A phenylalanine on a loop of the target, a bacterial SMI1/KNR4 family protein, is the landmark of this site. The starting nanobody surrounds it with side chains from CDR1, CDR3 and the framework.

Target sequence: MDILTRYLEAYESVIRGPVDAEVADAILTRHGVSNGSYRSWLLASGGGPIGPDWYDGVEELQQSQEKFKEEKWNVAGFVIGWDGAGNPIVLSNGGKILIEDHNFGGIHELAESFDELLAANIR

Starting nanobody: QVQLVESGGGLVQAGGSLKVSCAASGRTSSIFIMAWFRQAPGKEREFVSGITRVGSTNYADSVKGRFTISRDNTKNTVSLQMDSLKPEDTAVYYCAAEVRERPPGGRGYNTIYWGQGTQVTVSS

A model of the two together, with the target as the first chain:
């Protein structure tokens, strides 16, 4: 059973549910996002938690990019979610999942890839 | 809950070295970053250095090249090696932990826990 299916089973009660590919791809194409693992998760889940953090669905993604740019964070990439302190979680061009922490500072790796992010947060 | 206990403070001559340590106990698996802050008399508490569970580090500019943060792989202990100490490094050094939590069915949040502090005094 693949990692996305295991995630969906573990998180089924807290995710928003599947979304139309046309809606998701309009946003992803606008921002140059071509990461297949992330796209598959977004389509199937519609957004929700992965471990301790919240990840945007299609209804939040555009606003999150605007907020991220306005707040002038140092980390580069496409914002996919936020932690409980308002730190941005970013899909980098290289596929790593990064977080920038405003409390203690610094840009930190949460996962080497989106699939690894899912795998690390499945019981 | 997370409890933090500092140790290793003391008096040292300018140019000398000192190591402070912080032991974490309780729900340590939720700790995202452990860090050192310091507070000199009449000044605000300032960030010194931090280290994540996976070993990513950052330092305040004032201590780069002189201080080294590390963690003990066999314990929940973080240490700060302070070399080339200056009188302006005199402060109470506080250990801090940023914990990331998500209650069932609730929003995630971050909590910062603090130790009691350990005094570091650098004489000229």
């Amino acid at each position: 059973m693949d990692i996305l299916t295991r995630y969906l089973e573990a998180y089924e009660s807290v995710i928003r549910g599947p979304v139309d590919a046309e809606v998701a791809d309009a946003i992803l194409t606008r921002h140059g996002v071509s990461n297949g693992s992330y796209r598959s998760w977004l389509l199937a889940s519609g957004g929700g938690p992965i471990g301790p953090d919240w990840y945007d669905g299609v209804e939040e993604l555009q606003q999150s990019q605007e907020k991220f740019k306005e707040e002038k964070w140092n980390v580069a990439g496409f914002v996919i979610g936020w932690d409980g302190a308002g730190n941005p979680i970013v899909l980098s061009n290289g596929g790593k999942i990064l977080i920038e922490d405003h409390n203690f500072g610094g840009i930190h790796e949460l996962a080497e890839s989106f699939d690894e992010l899912l795998a690390a947060n499945i019981r | 809950q997370v409890q933090l206990v500092e140790s290793g403070g003391g008096l040292v001559q300018a140019g000398g070295s000192l190591k402070v340590s912080c032991a974490a106990s309780g729900r340590t698996s939720s700790i995202f970053i452990m860090a050192w802050f310091r507070q000199a008399p009449g000044k605000e508490r300032e960030f010194v250095s931090g280290i994540t569970r996976v070993g990513s580090t950052n330092y305040a500019d004032s201590v780069k090249g002189r201080f080294t943060i590390s963690r003990d792989n066999t314990k929940n202990t973080v240490s700060l090696q302070m070399d080339s100490l200056k009188p302006e490094d005199t402060a109470v050094y506080y250990c801090a932990a940023e914990v990331r939590e998500r209650p069932p069915g609730g929003r995630g949040y971050n909590t910062i826990y603090w130790g009691q502090g350990t005094q570091v005094t650098v004489s000229s």

That phenylalanine is target F104; numbering runs sequentially along each chain and follows no antibody scheme. Every structure and outcome here is a computed view of the interface, and none was measured in a laboratory. Each round is compared with the incumbent, the best design so far.

## Round 1

What does P104D, in the binder's CDR3, do?

Prediction: It ranks lower. The proline has no lasting target contact, yet the variant cannot be placed reliably. The contacts do not explain this, and the starting design stays.

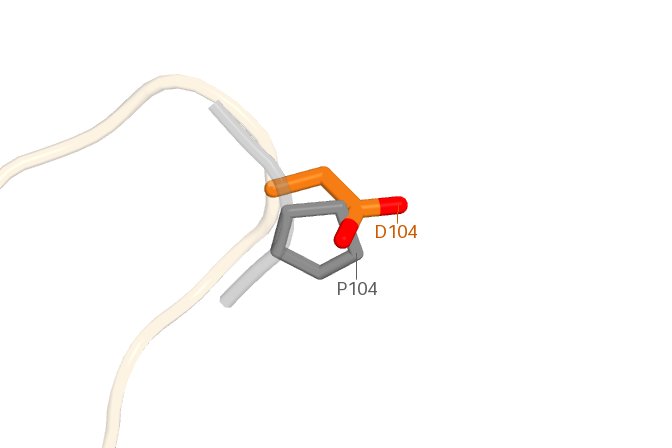
Binder swap P104D, with the old side chain gray and the new one orange; target residues, blue elsewhere, are too distant to draw. Dashes in these pictures mark polar contacts in a single prediction; the text goes by what most predictions agree on, which may be fewer bonds.

## Round 2

What if the same swap comes with one in CDR2, as N58Y/P104D?

Prediction: Predicted affinity increases greatly. Binder N58 hydrogen-bonds to the backbone of target G105. The tyrosine bonds to the backbones of target F104 and G105 and lies against those residues and H108, while binder D104 makes no lasting contact.

Since P104D alone ranks lower, the credit goes to Y58, probably because its ring covers surface while its hydroxyl reaches the backbone. Both swaps are carried forward.

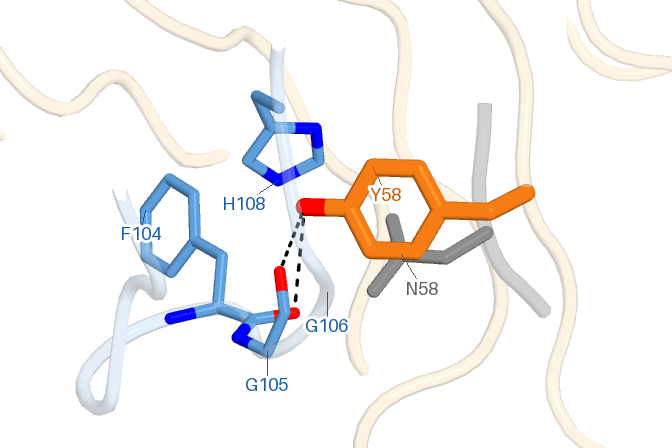
Binder swap N58Y beside target F104, G105, G106 and H108.

## Round 3

How does Y58Q/R107V, spanning CDR2 and CDR3, fare?

Prediction: It underperforms badly in silico and is dropped. The binder gives up the Y58 ring and the arginine that rests against target W54, and no dependable binding mode emerges. Glutamine can hydrogen-bond but lacks an aromatic face, though either swap could be responsible.

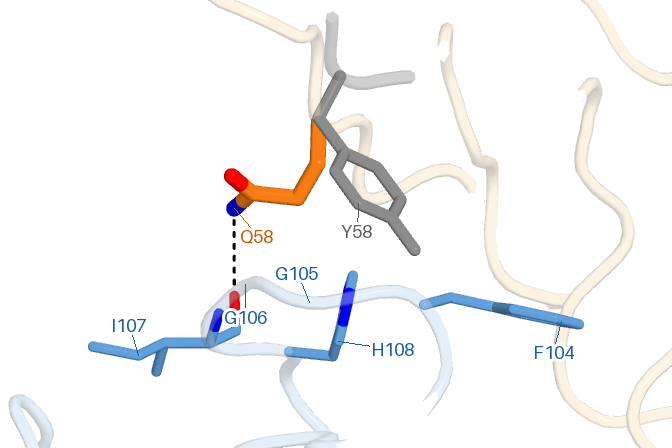
Binder swap Y58Q with target residues F104 through H108.

## Round 4

What follows from two more hydrophobic side chains in CDR3, E101L/G108Y?

Prediction: The pair ranks far lower. In the incumbent, binder E101 grazes target P52, and binder G108 grazes target P52 and G84. The variant's placement is uncertain. Tyrosine may crowd a spot suited to glycine, but its effect is not isolated.

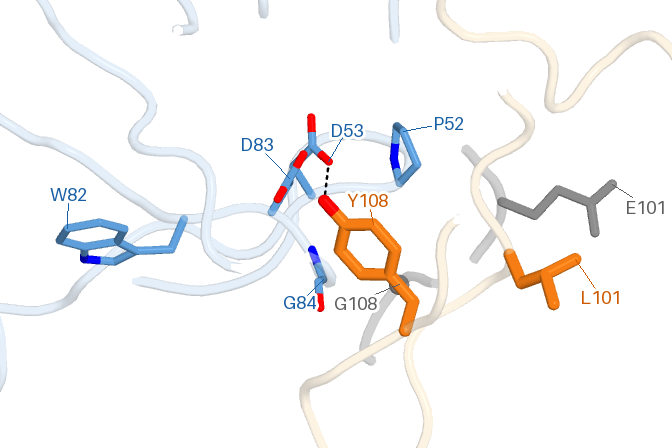
Binder swaps E101L/G108Y near target P52, D53, W82, D83 and G84.

## Round 5

What is the effect of replacing aromatics in CDR1 and CDR2 with F32R/Y58L?

Prediction: The predicted effect is strongly negative. Binder F32 sits against target I99, D101 and H108, while binder Y58 holds the target's F104 loop. Without these rings the complex is not reliably modelled. Arginine might seem a partner for target D101, but it may suit neighbouring I99 poorly, and leucine cannot supply tyrosine's side-chain hydrogen bonds.

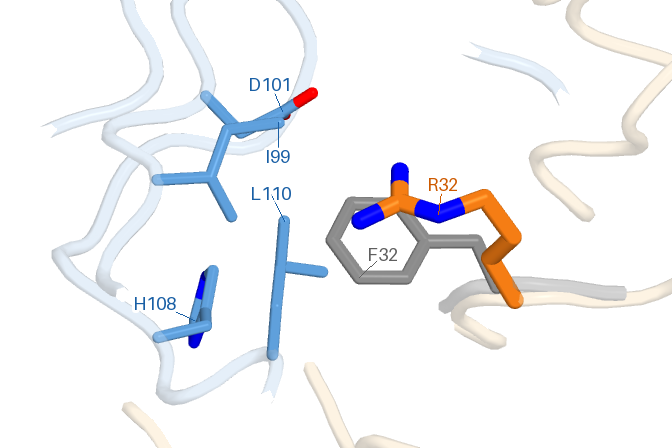
Binder swap F32R, overlaid on the earlier pose, with target I99, D101, H108 and L110.

## Round 6

What about F32L on its own?

Prediction: It is predicted to diminish binding sharply. Leucine is still hydrophobic, yet the nanobody no longer has a trustworthy placement. This single swap suggests that the strand surface at target I99, D101 and H108 needs the reach or flatness of a ring.

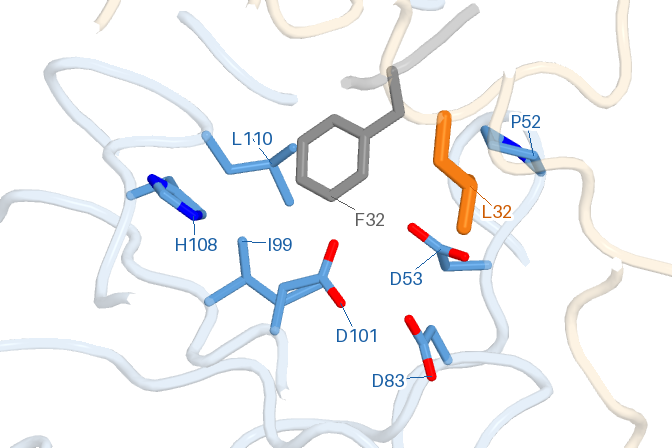
Binder swap F32L amid target residues including I99, D101, H108 and L110.

## Round 7

Where does the CDR3 pair E98D/R107P rank?

Prediction: It ranks far lower, with no convincing pose. Binder E98 lies near the like charges of target D83 and D101, but it also hydrogen-bonds to target N103 and touches N103 and F104. Aspartate keeps the charge with less reach, and proline replaces the arginine beside target W54. Either could do the damage.

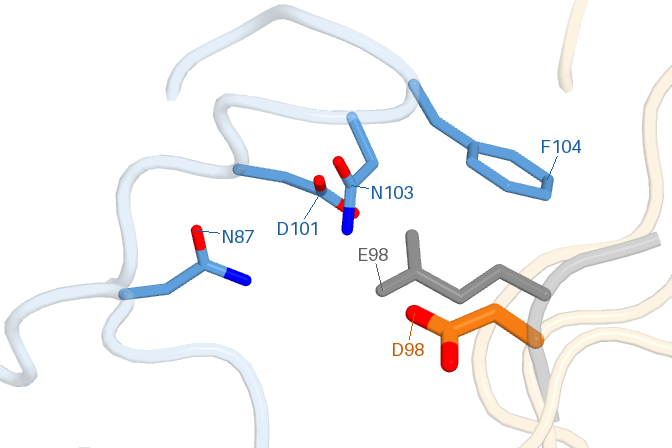
Binder swap E98D near target N87, D101, N103 and F104.

## Round 8

What happens when A97L/E98Y removes that charge from CDR3?

Prediction: Predicted affinity decreases steeply. Binder A97 only brushes target F104, and the variant's contacts cannot be assigned with confidence. Added bulk near target F104, or loss of the glutamate's bond to target N103, may outweigh any relief from repulsion.

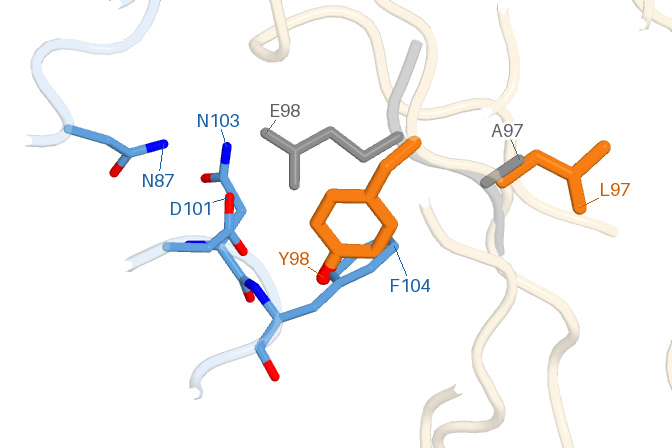
Binder swaps A97L/E98Y, overlaid on the earlier pose, with target N87, D101, N103 and F104.

## Round 9

How does the binder respond to R100G/R107G in CDR3?

Prediction: It underperforms by a wide margin in silico. Binder R100 leans on target P52 and forms salt bridges with target D53 and D83, while binder R107 meets target W54. The variant settles into no clear pose, plausibly because glycines both remove these side chains and loosen the loop.

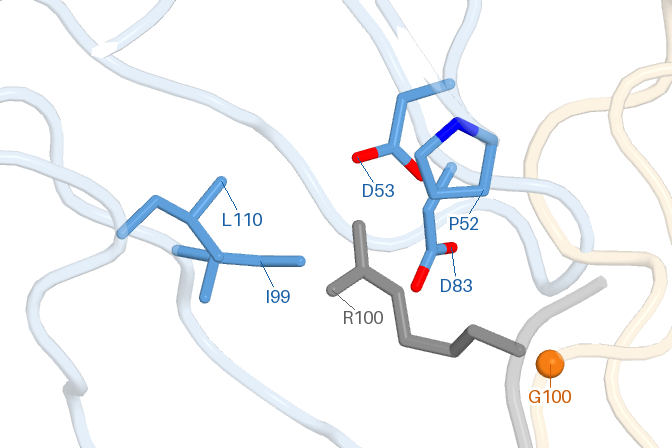
Binder swap R100G, overlaid on the earlier pose, with target residues including P52, D53 and D83.

## Round 10

What comes of Y58N/R107P, which restores the original CDR2 asparagine?

Prediction: It ranks far lower, leaving N58Y/P104D as the incumbent. Binder N58 keeps only the bond to the target G105 backbone, and binder P107 loses target W54. Binder F32 gains target L110, evidently too little to compensate. The result fits the value of Y58, though the proline may share the blame.

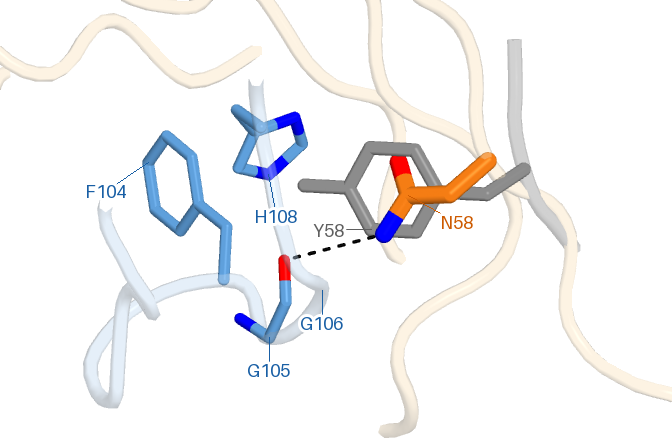
Binder swap Y58N beside target F104, G105, G106 and H108.

## Round 11

What does the longer side chain of V54L do in CDR2?

Prediction: It is predicted to boost binding. Valine has no persistent target contact, whereas leucine just reaches target E109 and L110. Binder F32 also picks up target L110. Extra hydrophobic cover on this strand is a plausible reason, although the leucine's touch is light. V54L joins the incumbent.

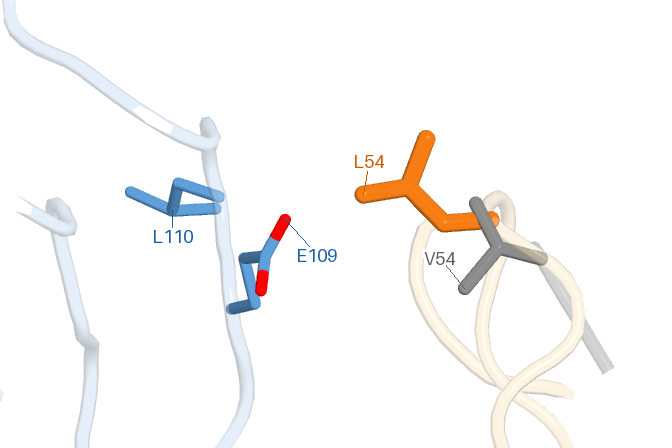
Binder swap V54L next to target E109 and L110.

## Round 12

How do the hydrophobic exchanges F32L/I112M, in CDR1 and CDR3, turn out?

Prediction: Their predicted effect is large and negative. Binder F32 now spans target I99, D101, H108 and L110, and binder I112 sits against target N103 and F104. The variant has no reliable placement. F32L alone is already costly in round 6, so methionine's own effect remains unknown.

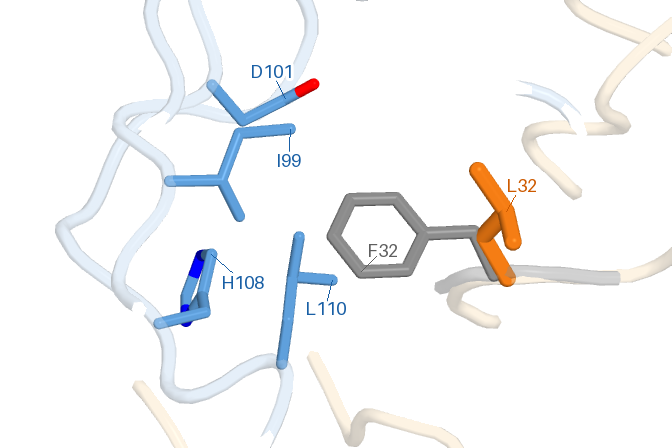
Binder swap F32L, overlaid on the earlier pose, with target I99, D101, H108 and L110.

## Round 13

What happens when E101P/R102I replaces two charged CDR3 residues?

Prediction: The pair outperforms the incumbent in silico. Binder P101 rests against target P52, which the glutamate only skims. Binder I102 gives up the arginine's contacts with target P49 and P52 and its bond to the target G51 backbone.

Elsewhere, binder P103 meets target G51, binder R107 lies against target W54, and binder N110 gains a backbone-to-backbone hydrogen bond with target G84, while binder F32 loses target H108. Proline may stiffen the loop in a better-fitting shape, but neither swap is tested alone. Both are kept.

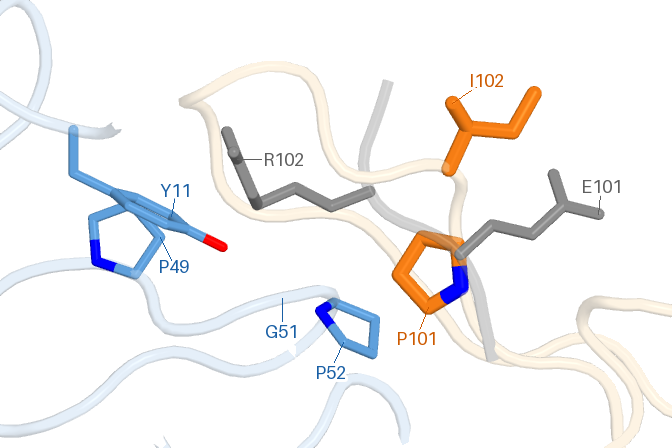
Binder swaps E101P/R102I near target Y11, P49, G51 and P52.

## Round 14

What does exchanging two CDR3 prolines, P101I/P103M, do?

Prediction: Predicted affinity decreases greatly. The prolines touch target P52 and G51, and neither replacement keeps a stable contact. Binder I102 takes over that patch and binder G108 bonds to the target P52 backbone, but binder N110 loses its packing and backbone-to-backbone bond with target G84. The loop appears to rearrange unfavorably, so the prolines stay.

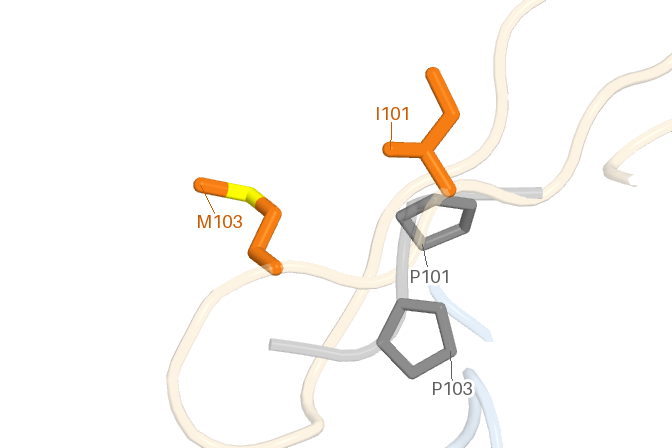
Binder swaps P101I/P103M, with the old binder overlaid on the new pose and no target residue near enough to draw.

## Round 15

How does R100H, alone in CDR3, compare?

Prediction: It ranks far lower and is discarded. Histidine hydrogen-bonds to target D53 and touches target D83, but the arginine's salt bridge to D53 and its contact with target P52 are gone. A shorter, mostly neutral side chain probably serves this acidic patch poorly.

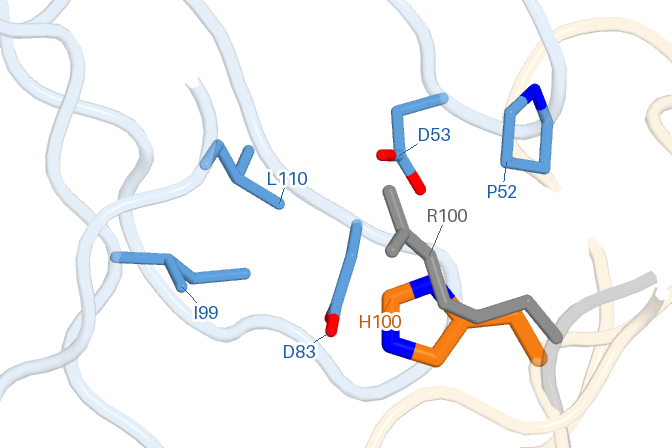
Binder swap R100H with target residues including P52, D53 and D83.

## What this target wants

The best design comes from round 13. It carries V54L/N58Y/E101P/R102I/P104D, ranks far higher than the start and has a confidently modelled interface.

Final nanobody: QVQLVESGGGLVQAGGSLKVSCAASGRTSSIFIMAWFRQAPGKEREFVSGITRLGSTYYADSVKGRFTISRDNTKNTVSLQMDSLKPEDTAVYYCAAEVRPIPDGGRGYNTIYWGQGTQVTVSS

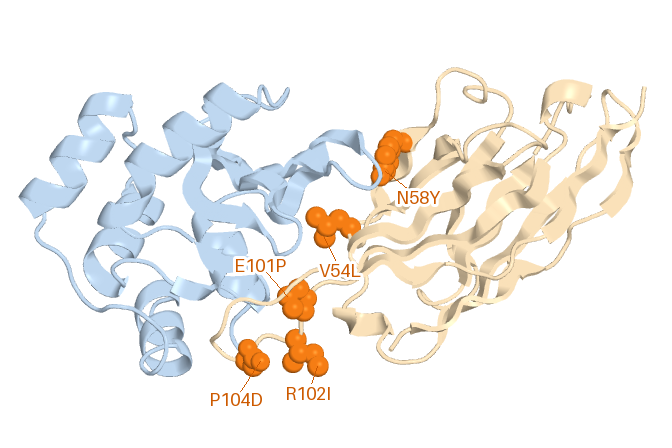
The final complex, with the target pale blue, the binder pale orange and side chains that differ from the start as orange spheres.

The predictions favor a hydrophobic pocket around target F104, built from binder I33, A35, F37, F47, A96 and I112, although most of these go untested. The clearest preferences are tyrosine at binder 58 for packing and backbone hydrogen bonds, phenylalanine at 32 over target I99, and arginine at 100 opposite target D53. Leucine is favored over valine at binder 54, near target L110.

In CDR3, the predictions favor prolines at 101 and 103 against target P52 and G51, with binder N110 bonded to target D83 and G84. Evidence for those prolines, and for keeping binder E98, R107 and G108, comes only from paired swaps, and binder D104 shows no benefit of its own. The predictions argue against removing the rings at binder 32 and 58 or the positive charge at 100 and, less certainly, against adding bulk at 97, 98 or 108.